Student: The target is the cell division protein BolA from Gammaproteobacteria: MEIDDVKNLIVRQVPDAEIYVQGEGCNFSVDVISESFSGISKLNRQKKVLSAIKDQLATGEIHAMSVKAFTPEEWKALTLVSIQ

The starting binder is a nanobody, numbered sequentially rather than by an antibody scheme: QVQLQESGGGLVQAGGSLRLSCAASGSTSNIISMGWYRQAPGKQRELVAHSFNGGSTDYADSVKGRFTISRDNAKNTVYLQMNSLKPEDTAVYYCNAVQLLPFSRFPHYWGQGTQVTVSS

Predicted structure:
């Protein structure tokens, strides 16, 4: 599967998301950023993203996917440097 | 490796304006945010502004309403428009870029810095 195909599947499930897909062949690393994850556990965020590719996992088109899901606030906190 | 080159610093009177530019080169794929930090003599480096790929921005409270960050993704360049400058804005301004690597790794890259001096 192509990186863009994976991104298109995920955006259907999380339409307002910023999505980064890395990998090739059938193994992917995915970072998904959406306000819709606010108040949702890490496990349930992962389940929501993985549900978007459930058929591709079943057929073997996707062999493995590592998912990290963030709110925009969590994403900013991870990427900014705070120096006192 | 990502290389950052700042420009646009200088000496300006209080109330004046400057526009900083920073161009990224090298292995620039998956840069997820670019922005500016500053460091005044005897102080620690502090965030000024950051622009994220999704269009969101983050500003220090001390610069809100006076500074505007923008990006030109085609040129891998970030800009900082600084208006209504005050002597306390005097610092070295450093460009910063954050790259996303697989498994949520976030290496940071820094420019050499550009001096901004605001005289009263």
């Amino acid at each position: 599967m192509e990186i863009d195909d994976v991104k298109n599947l995920i955006v259907r499930q999380v339409p307002d998301a910023e999505i980064y897909v890395q990998g090739e062949g059938c193994n992917f690393s995915v970072d998904v950023i959406s306000e819709s994850f606010s108040g949702i556990s890490k496990l349930n965020r992962q389940k929501k993203v993985l549900s978007a590719i459930k058929d591709q996992l079943a057929t073997g088109e996707i062999h493995a996917m590592s998912v990290k899901a963030f709110t925009p606030e969590e994403w900013k906190a991870l990427t900014l440097v705070s120096i006192q | 490796q990502v290389q950052l080159q700042e420009s646009g610093g200088g000496l300006v009177q209080a109330g004046g304006s400057l526009r900083l530019s920073c161009a990224a080169s090298g292995s620039t794929s998956n840069i997820i945010s670019m922005g500016w930090y500053r460091q005044a003599p005897g102080k620690q480096r502090e965030l000024v502004a950051h622009s994220f790929n999704g269009g969101s921005t983050d500003y220090a409270d001390s610069v809100k309403g006076r500074f505007t960050i923008s990006r030109d993704n085609a040129k891998n360049t970030v800009y900082l428009q600084m208006n209504s400058l005050k002597p306390e804005d005097t610092a070295v301004y450093y460009c910063n870029a954050v790259q996303l690597l697989p498994f949520s790794r976030f290496p940071h890259y820094w420019g050499q810095g550009t001096q901004v001096t605001v005289s009263s």

Where do they meet?

Tutor: None of these binders has been made or tested, so structures and outcomes alike are predictions. The nanobody covers target strands carrying Tyr20, Gln22 and Asp31, a helix carrying Trp75, Lys76, Leu78 and Thr79, and the tail that follows. Binder Ile32 in CDR1 and Leu100 and Phe106 in CDR3 gather around target Trp75. Phe52 in CDR2 rests against target Lys76 and Leu80, while framework residues hold the tail at Leu80 and Val81.

Student: What happens with serine 56 to aspartate and threonine 57 to tryptophan, in CDR2?

Tutor: The modelled interaction gets weaker. Both original residues only graze target Lys76. Asp56 forms a salt bridge with it, but Trp57 finds no lasting partner, and binder Leu47 and Phe52 lose target Leu80. Losing that hydrophobic packing may outweigh the bridge and the contacts gained elsewhere. The starting sequence remains the working design.

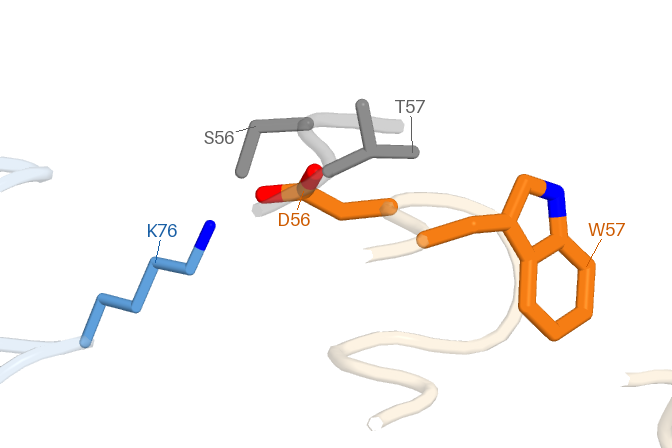
Serine 56 to aspartate and threonine 57 to tryptophan beside target Lys76, with old side chains gray, new ones orange and target residues blue. The close-ups each come from a single predicted structure, whose polar contacts are dashed; the text follows the consensus of the predictions, so the two can differ.

Student: And serine 104 to proline with phenylalanine 106 to isoleucine, in CDR3?

Tutor: That pair is predicted to destabilize the complex. Proline lacks the hydroxyl through which Ser104 hydrogen bonds to target Asp31. The Phe106 ring spans target Trp75, Leu78 and Thr79, whereas the smaller isoleucine reaches only Leu78. Binder Phe103 also loses its hold on the strands. Either mutation could be responsible, and neither is kept.

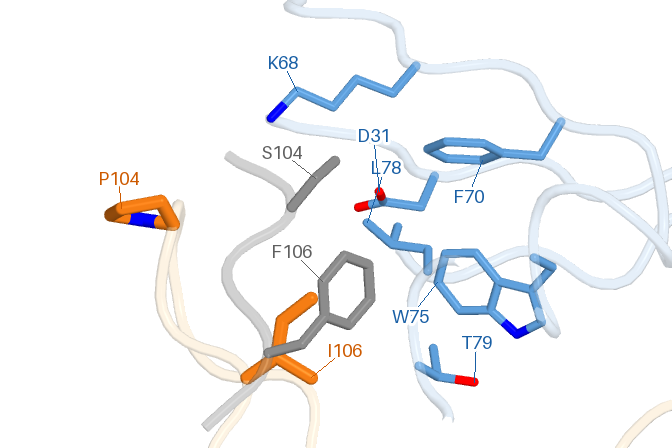
Serine 104 to proline and phenylalanine 106 to isoleucine, with target Asp31, Trp75, Leu78 and Thr79.

Student: What about asparagine 30 to tyrosine with aspartate 58 to glutamate?

Tutor: This variant is predicted to bind better and becomes the working design. In CDR1, Asn30 hardly reaches target Tyr20 and Gln22; tyrosine lies against both and hydrogen bonds to the Val21 backbone. In CDR2, Glu58 keeps the contact with target Leu80 and, being one carbon longer, adds a salt bridge to Lys76. Extra reach plausibly helps at both positions.

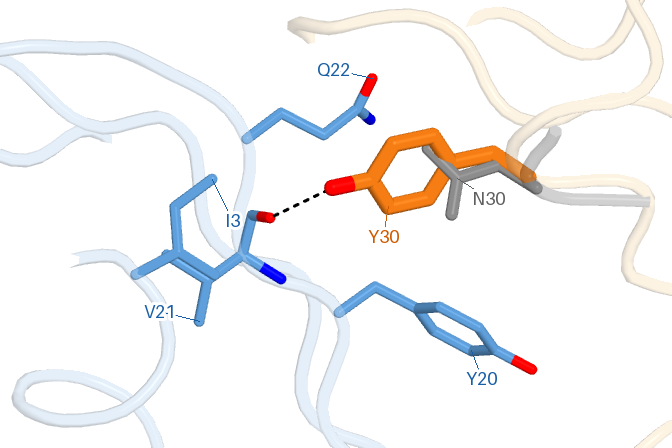
Asparagine 30 to tyrosine, with target Tyr20, Val21 and Gln22.

Student: How does asparagine 53 to aspartate fare alongside serine 56 to aspartate?

Tutor: The combination is computed to be unfavorable and is dropped. Asp53 preserves asparagine's hydrogen bond to target Tyr20, but places a negative charge near target Glu18. Asp56 again pairs with target Lys76, so repulsion at position 53 may cost more than that bridge returns.

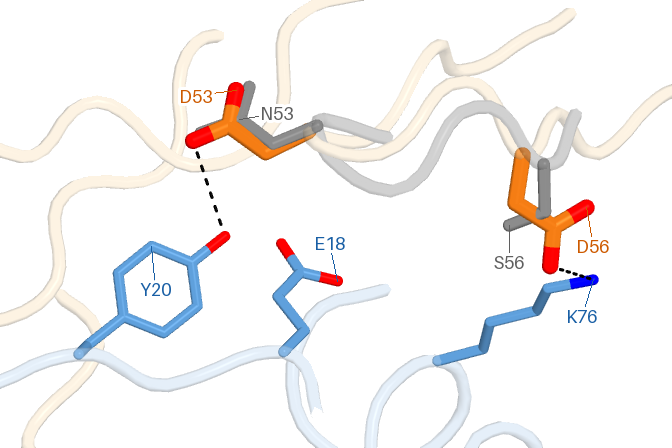
Asparagine 53 to aspartate and serine 56 to aspartate, with target Glu18, Tyr20 and Lys76.

Student: Suppose we take serine 56 to leucine and leucine 100 to methionine?

Tutor: The modelled interaction gets much weaker, so the working design stands. Leu56 gains packing against target Pro72 and Lys76, and Met100 touches the same target residues as leucine: Tyr20, Asp31 and Trp75. Elsewhere, binder Tyr30, Tyr37 and Phe103 lose packing against target Tyr20, Ile83 and Ser66 respectively. That suggests a shifted fit, though the local contacts don't explain so large a loss.

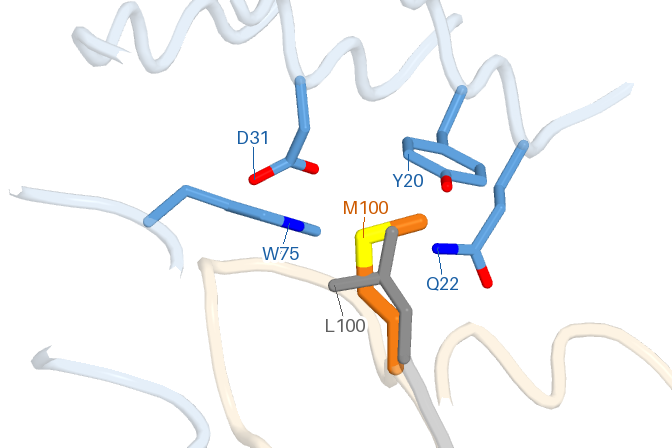
Leucine 100 to methionine, with target Tyr20, Asp31 and Trp75.

Student: What does proline 107 to tyrosine do?

Tutor: It is predicted to stabilize the complex and joins the working design. Neither residue at this CDR3 position makes lasting contact with the target, and some framework packing is lost, so the contacts don't explain the gain. Removing proline's backbone constraint might let the loop settle more comfortably.

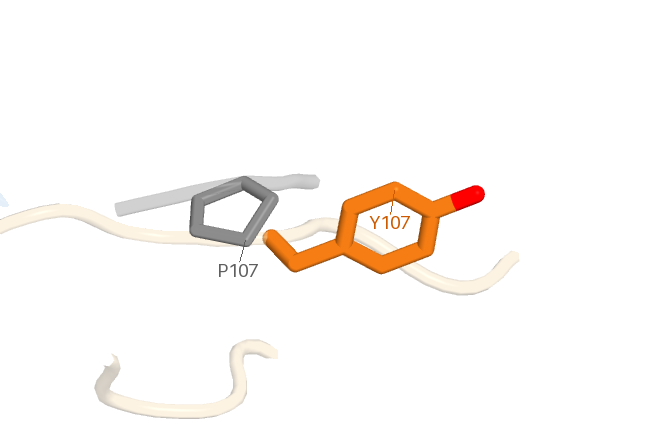
Proline 107 to tyrosine, with no target residue near enough to be drawn.

Student: And phenylalanine 52 to tyrosine with glycine 54 to proline?

Tutor: This variant is predicted to bind far worse and is set aside. In the working design, Phe52 nestles against target Lys76, Thr79 and Leu80; tyrosine retains only Lys76, and binder Glu58 loses Leu80 too. Pro54 does meet target Glu18 and Ile33, where glycine merely brushes Glu18. The added hydroxyl may suit this greasy patch poorly, or proline may distort CDR2.

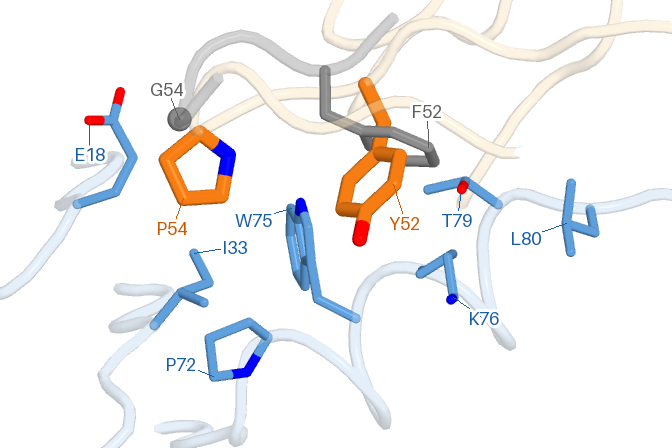
Phenylalanine 52 to tyrosine and glycine 54 to proline, with target Glu18, Ile33, Lys76, Thr79 and Leu80.

Student: What about phenylalanine 52 to glutamate alone?

Tutor: It is computed to be strongly unfavorable, and Phe52 stays. The variant cannot be placed reliably on the target, so its contacts are unknown. Presumably a charged carboxylate cannot replace a ring that covers target Thr79 and Leu80, even with Lys76 nearby.

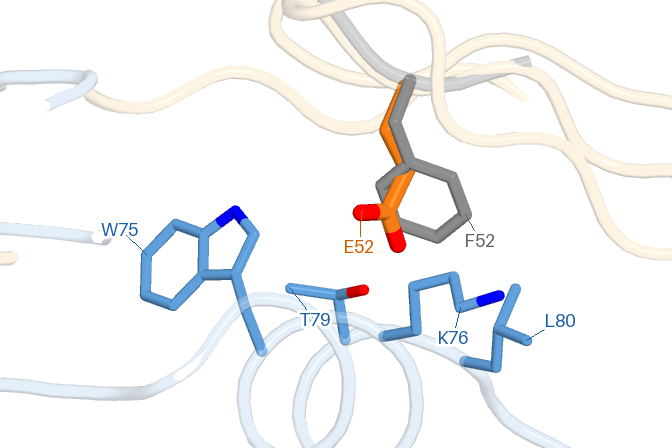
Phenylalanine 52 to glutamate, laid onto the earlier design's pose, with target Trp75, Lys76, Thr79 and Leu80.

Student: How does tyrosine 30 to serine turn out?

Tutor: The modelled interaction weakens. Serine gives up the packing against target Tyr20, Val21 and Gln22, along with the hydrogen bond to the Val21 backbone. Because this mutation comes alone, it is good evidence that tyrosine's reach to that strand matters. Tyr30 is retained.

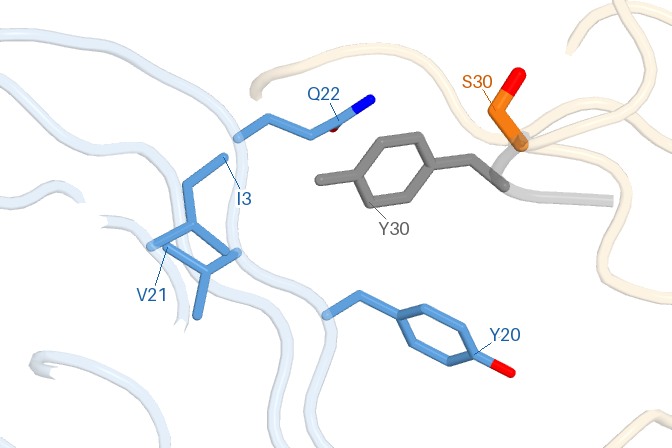
Tyrosine 30 to serine, with target Tyr20, Val21 and Gln22.

Student: And serine 56 to aspartate with serine 104 to glycine?

Tutor: Together they are predicted to destabilize the complex, and neither is adopted. Asp56 bridges to target Lys76, but glycine loses the hydrogen bond to target Asp31 and may loosen CDR3. That salt bridge now appears in three losing variants, always with another mutation, so its own value is unresolved.

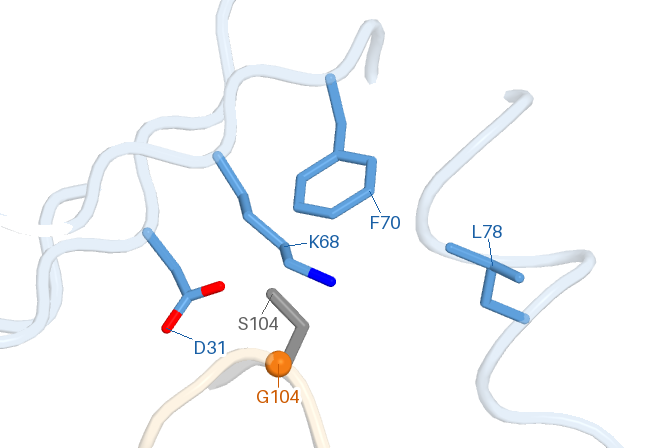
Serine 104 to glycine, with target Asp31 and Lys68.

Student: What comes of leucine 100 to phenylalanine with phenylalanine 106 to tryptophan?

Tutor: The variant is predicted to bind much worse and is discarded. Both larger side chains keep their predecessors' partners around target Trp75. However, binder Tyr30 and Phe103 lose their hydrogen bonds to target Val21 and Ser29, and binder Ile32 loses target Thr79. The extra bulk may wedge neighboring contacts apart.

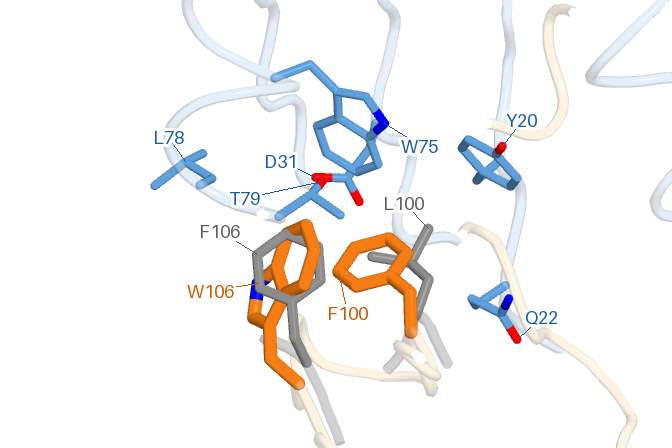
Leucine 100 to phenylalanine and phenylalanine 106 to tryptophan, with target Tyr20, Asp31, Trp75, Leu78 and Thr79.

Student: What about tyrosine 30 to asparagine with histidine 108 to tryptophan?

Tutor: That is computed to be unfavorable, leaving the working design unchanged. In CDR3, Trp108 keeps histidine's contact with target Val81 and adds packing against Thr79 and a hydrogen bond to its backbone. Asn30, though, only skims the strand that tyrosine grips. Given the serine result, position 30 is the likelier cause.

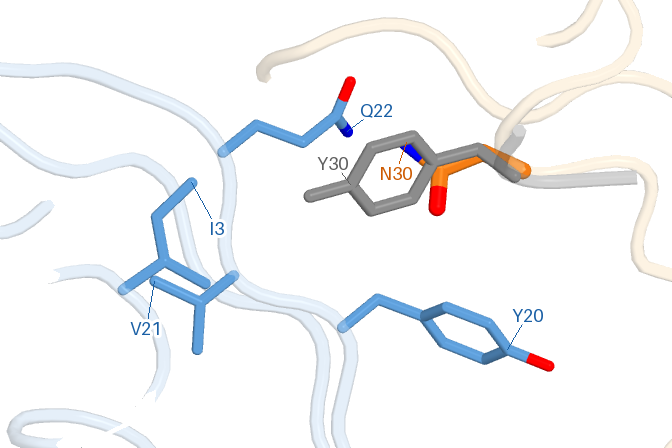
Tyrosine 30 to asparagine, with target Tyr20, Val21 and Gln22.

Student: And leucine 100 to arginine with leucine 101 to phenylalanine?

Tutor: The modelled interaction gets stronger, and both enter the working design. Arg100 gives up target Tyr20 but stays against Trp75 and forms a salt bridge with Asp31, which leucine simply leans on. Phe101 settles onto target Gln22, which Leu101 scarcely reaches, and binder Pro102 gains target Tyr20 and Val21. Some contacts elsewhere disappear. Arginine's long stem and charged tip seem well matched to an aromatic ring beside an acid, but either mutation could supply the gain.

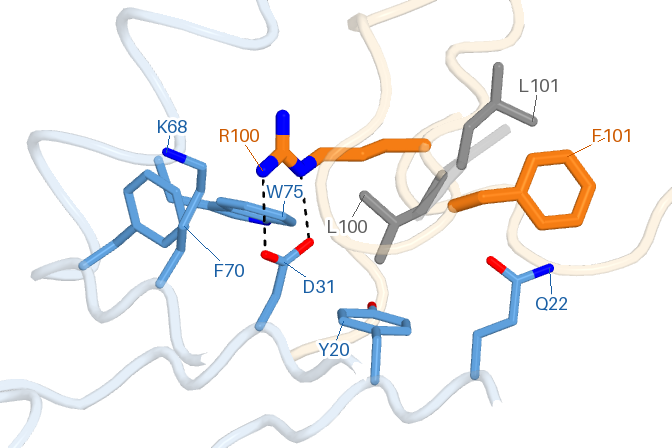
Leucine 100 to arginine and leucine 101 to phenylalanine, with target Tyr20, Gln22, Asp31 and Trp75.

Student: What does asparagine 53 to tryptophan do?

Tutor: It is predicted to destabilize the complex greatly, so Asn53 stays. Its hydrogen bond to target Tyr20 disappears, and tryptophan makes only glancing contact. The binder's Gly54 backbone bonds to Tyr20 instead, but binder Tyr30 loses both Tyr20 and Val21. The large ring probably forces the binder to sit differently.

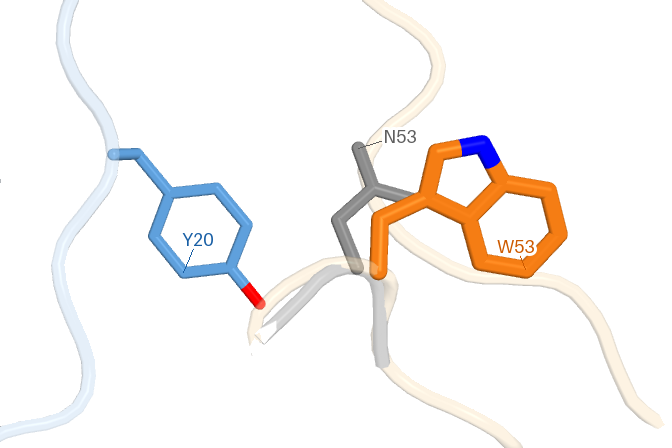
Asparagine 53 to tryptophan beside target Tyr20, with the old binder laid onto the new pose.

Student: How about serine 33 to histidine with phenylalanine 52 to aspartate?

Tutor: This pair is computed to be highly unfavorable and is not kept. Beforehand, Ser33 in CDR1 just brushes target Thr79, while Phe52 contacts Trp75, Lys76, Thr79 and Leu80. Afterwards, no trustworthy arrangement of the complex emerges. The resemblance to the glutamate variant points to position 52, although histidine may contribute.

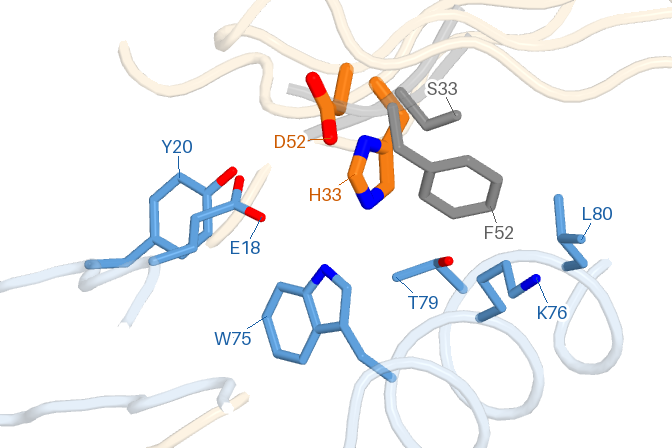
Serine 33 to histidine and phenylalanine 52 to aspartate, with target Trp75, Lys76, Thr79 and Leu80.

Student: And isoleucine 32 to phenylalanine?

Tutor: That variant is predicted to bind far worse, and Ile32 remains. Both side chains touch target Tyr20, Trp75 and Thr79, so the contacts alone don't account for it. Perhaps this space fits a compact, branched side chain better than a broad, rigid ring.

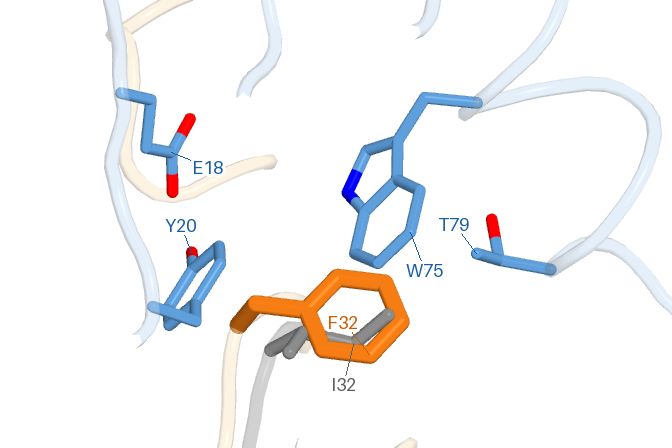
Isoleucine 32 to phenylalanine, with target Tyr20, Trp75 and Thr79.

Student: Which design comes out best overall?

Tutor: The one carrying asparagine 30 to tyrosine, aspartate 58 to glutamate, leucine 100 to arginine, leucine 101 to phenylalanine and proline 107 to tyrosine. It is predicted to bind far better than the start, and its interface is modelled with confidence.

Its sequence is: QVQLQESGGGLVQAGGSLRLSCAASGSTSYIISMGWYRQAPGKQRELVAHSFNGGSTEYADSVKGRFTISRDNAKNTVYLQMNSLKPEDTAVYYCNAVQRFPFSRFYHYWGQGTQVTVSS

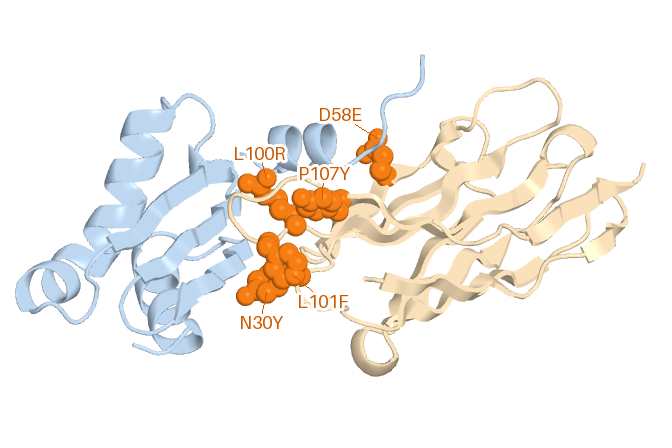
The whole final complex, with the target pale blue, the binder pale orange and side chains that differ from the start as orange spheres.

Student: So what does this target want from a binder?

Tutor: The predictions favor closely fitted hydrophobic side chains against the target helix: binder Ile32, Phe52 and Phe106, with the framework holding target Leu80 and Val81. Along the strands, they favor a long aromatic hydrogen bonder at binder position 30 and a small, neutral one at 53. Binder Glu58 and Arg100 complement target Lys76 and Asp31, and binder Phe101 covers target Gln22, though none of these three is assessed alone. Tyrosine is also preferred to proline at 107, without steady contact.

The predictions disfavor an acid at binder position 52 and large rings at 32 or 53. Paired mutations suggest, less firmly, avoiding bigger aromatics at 100 and 106, negative charge near target Glu18, and proline or glycine in place of binder Ser104. Throughout, a new contact has to be weighed against what the rest of the modelled interface gives up.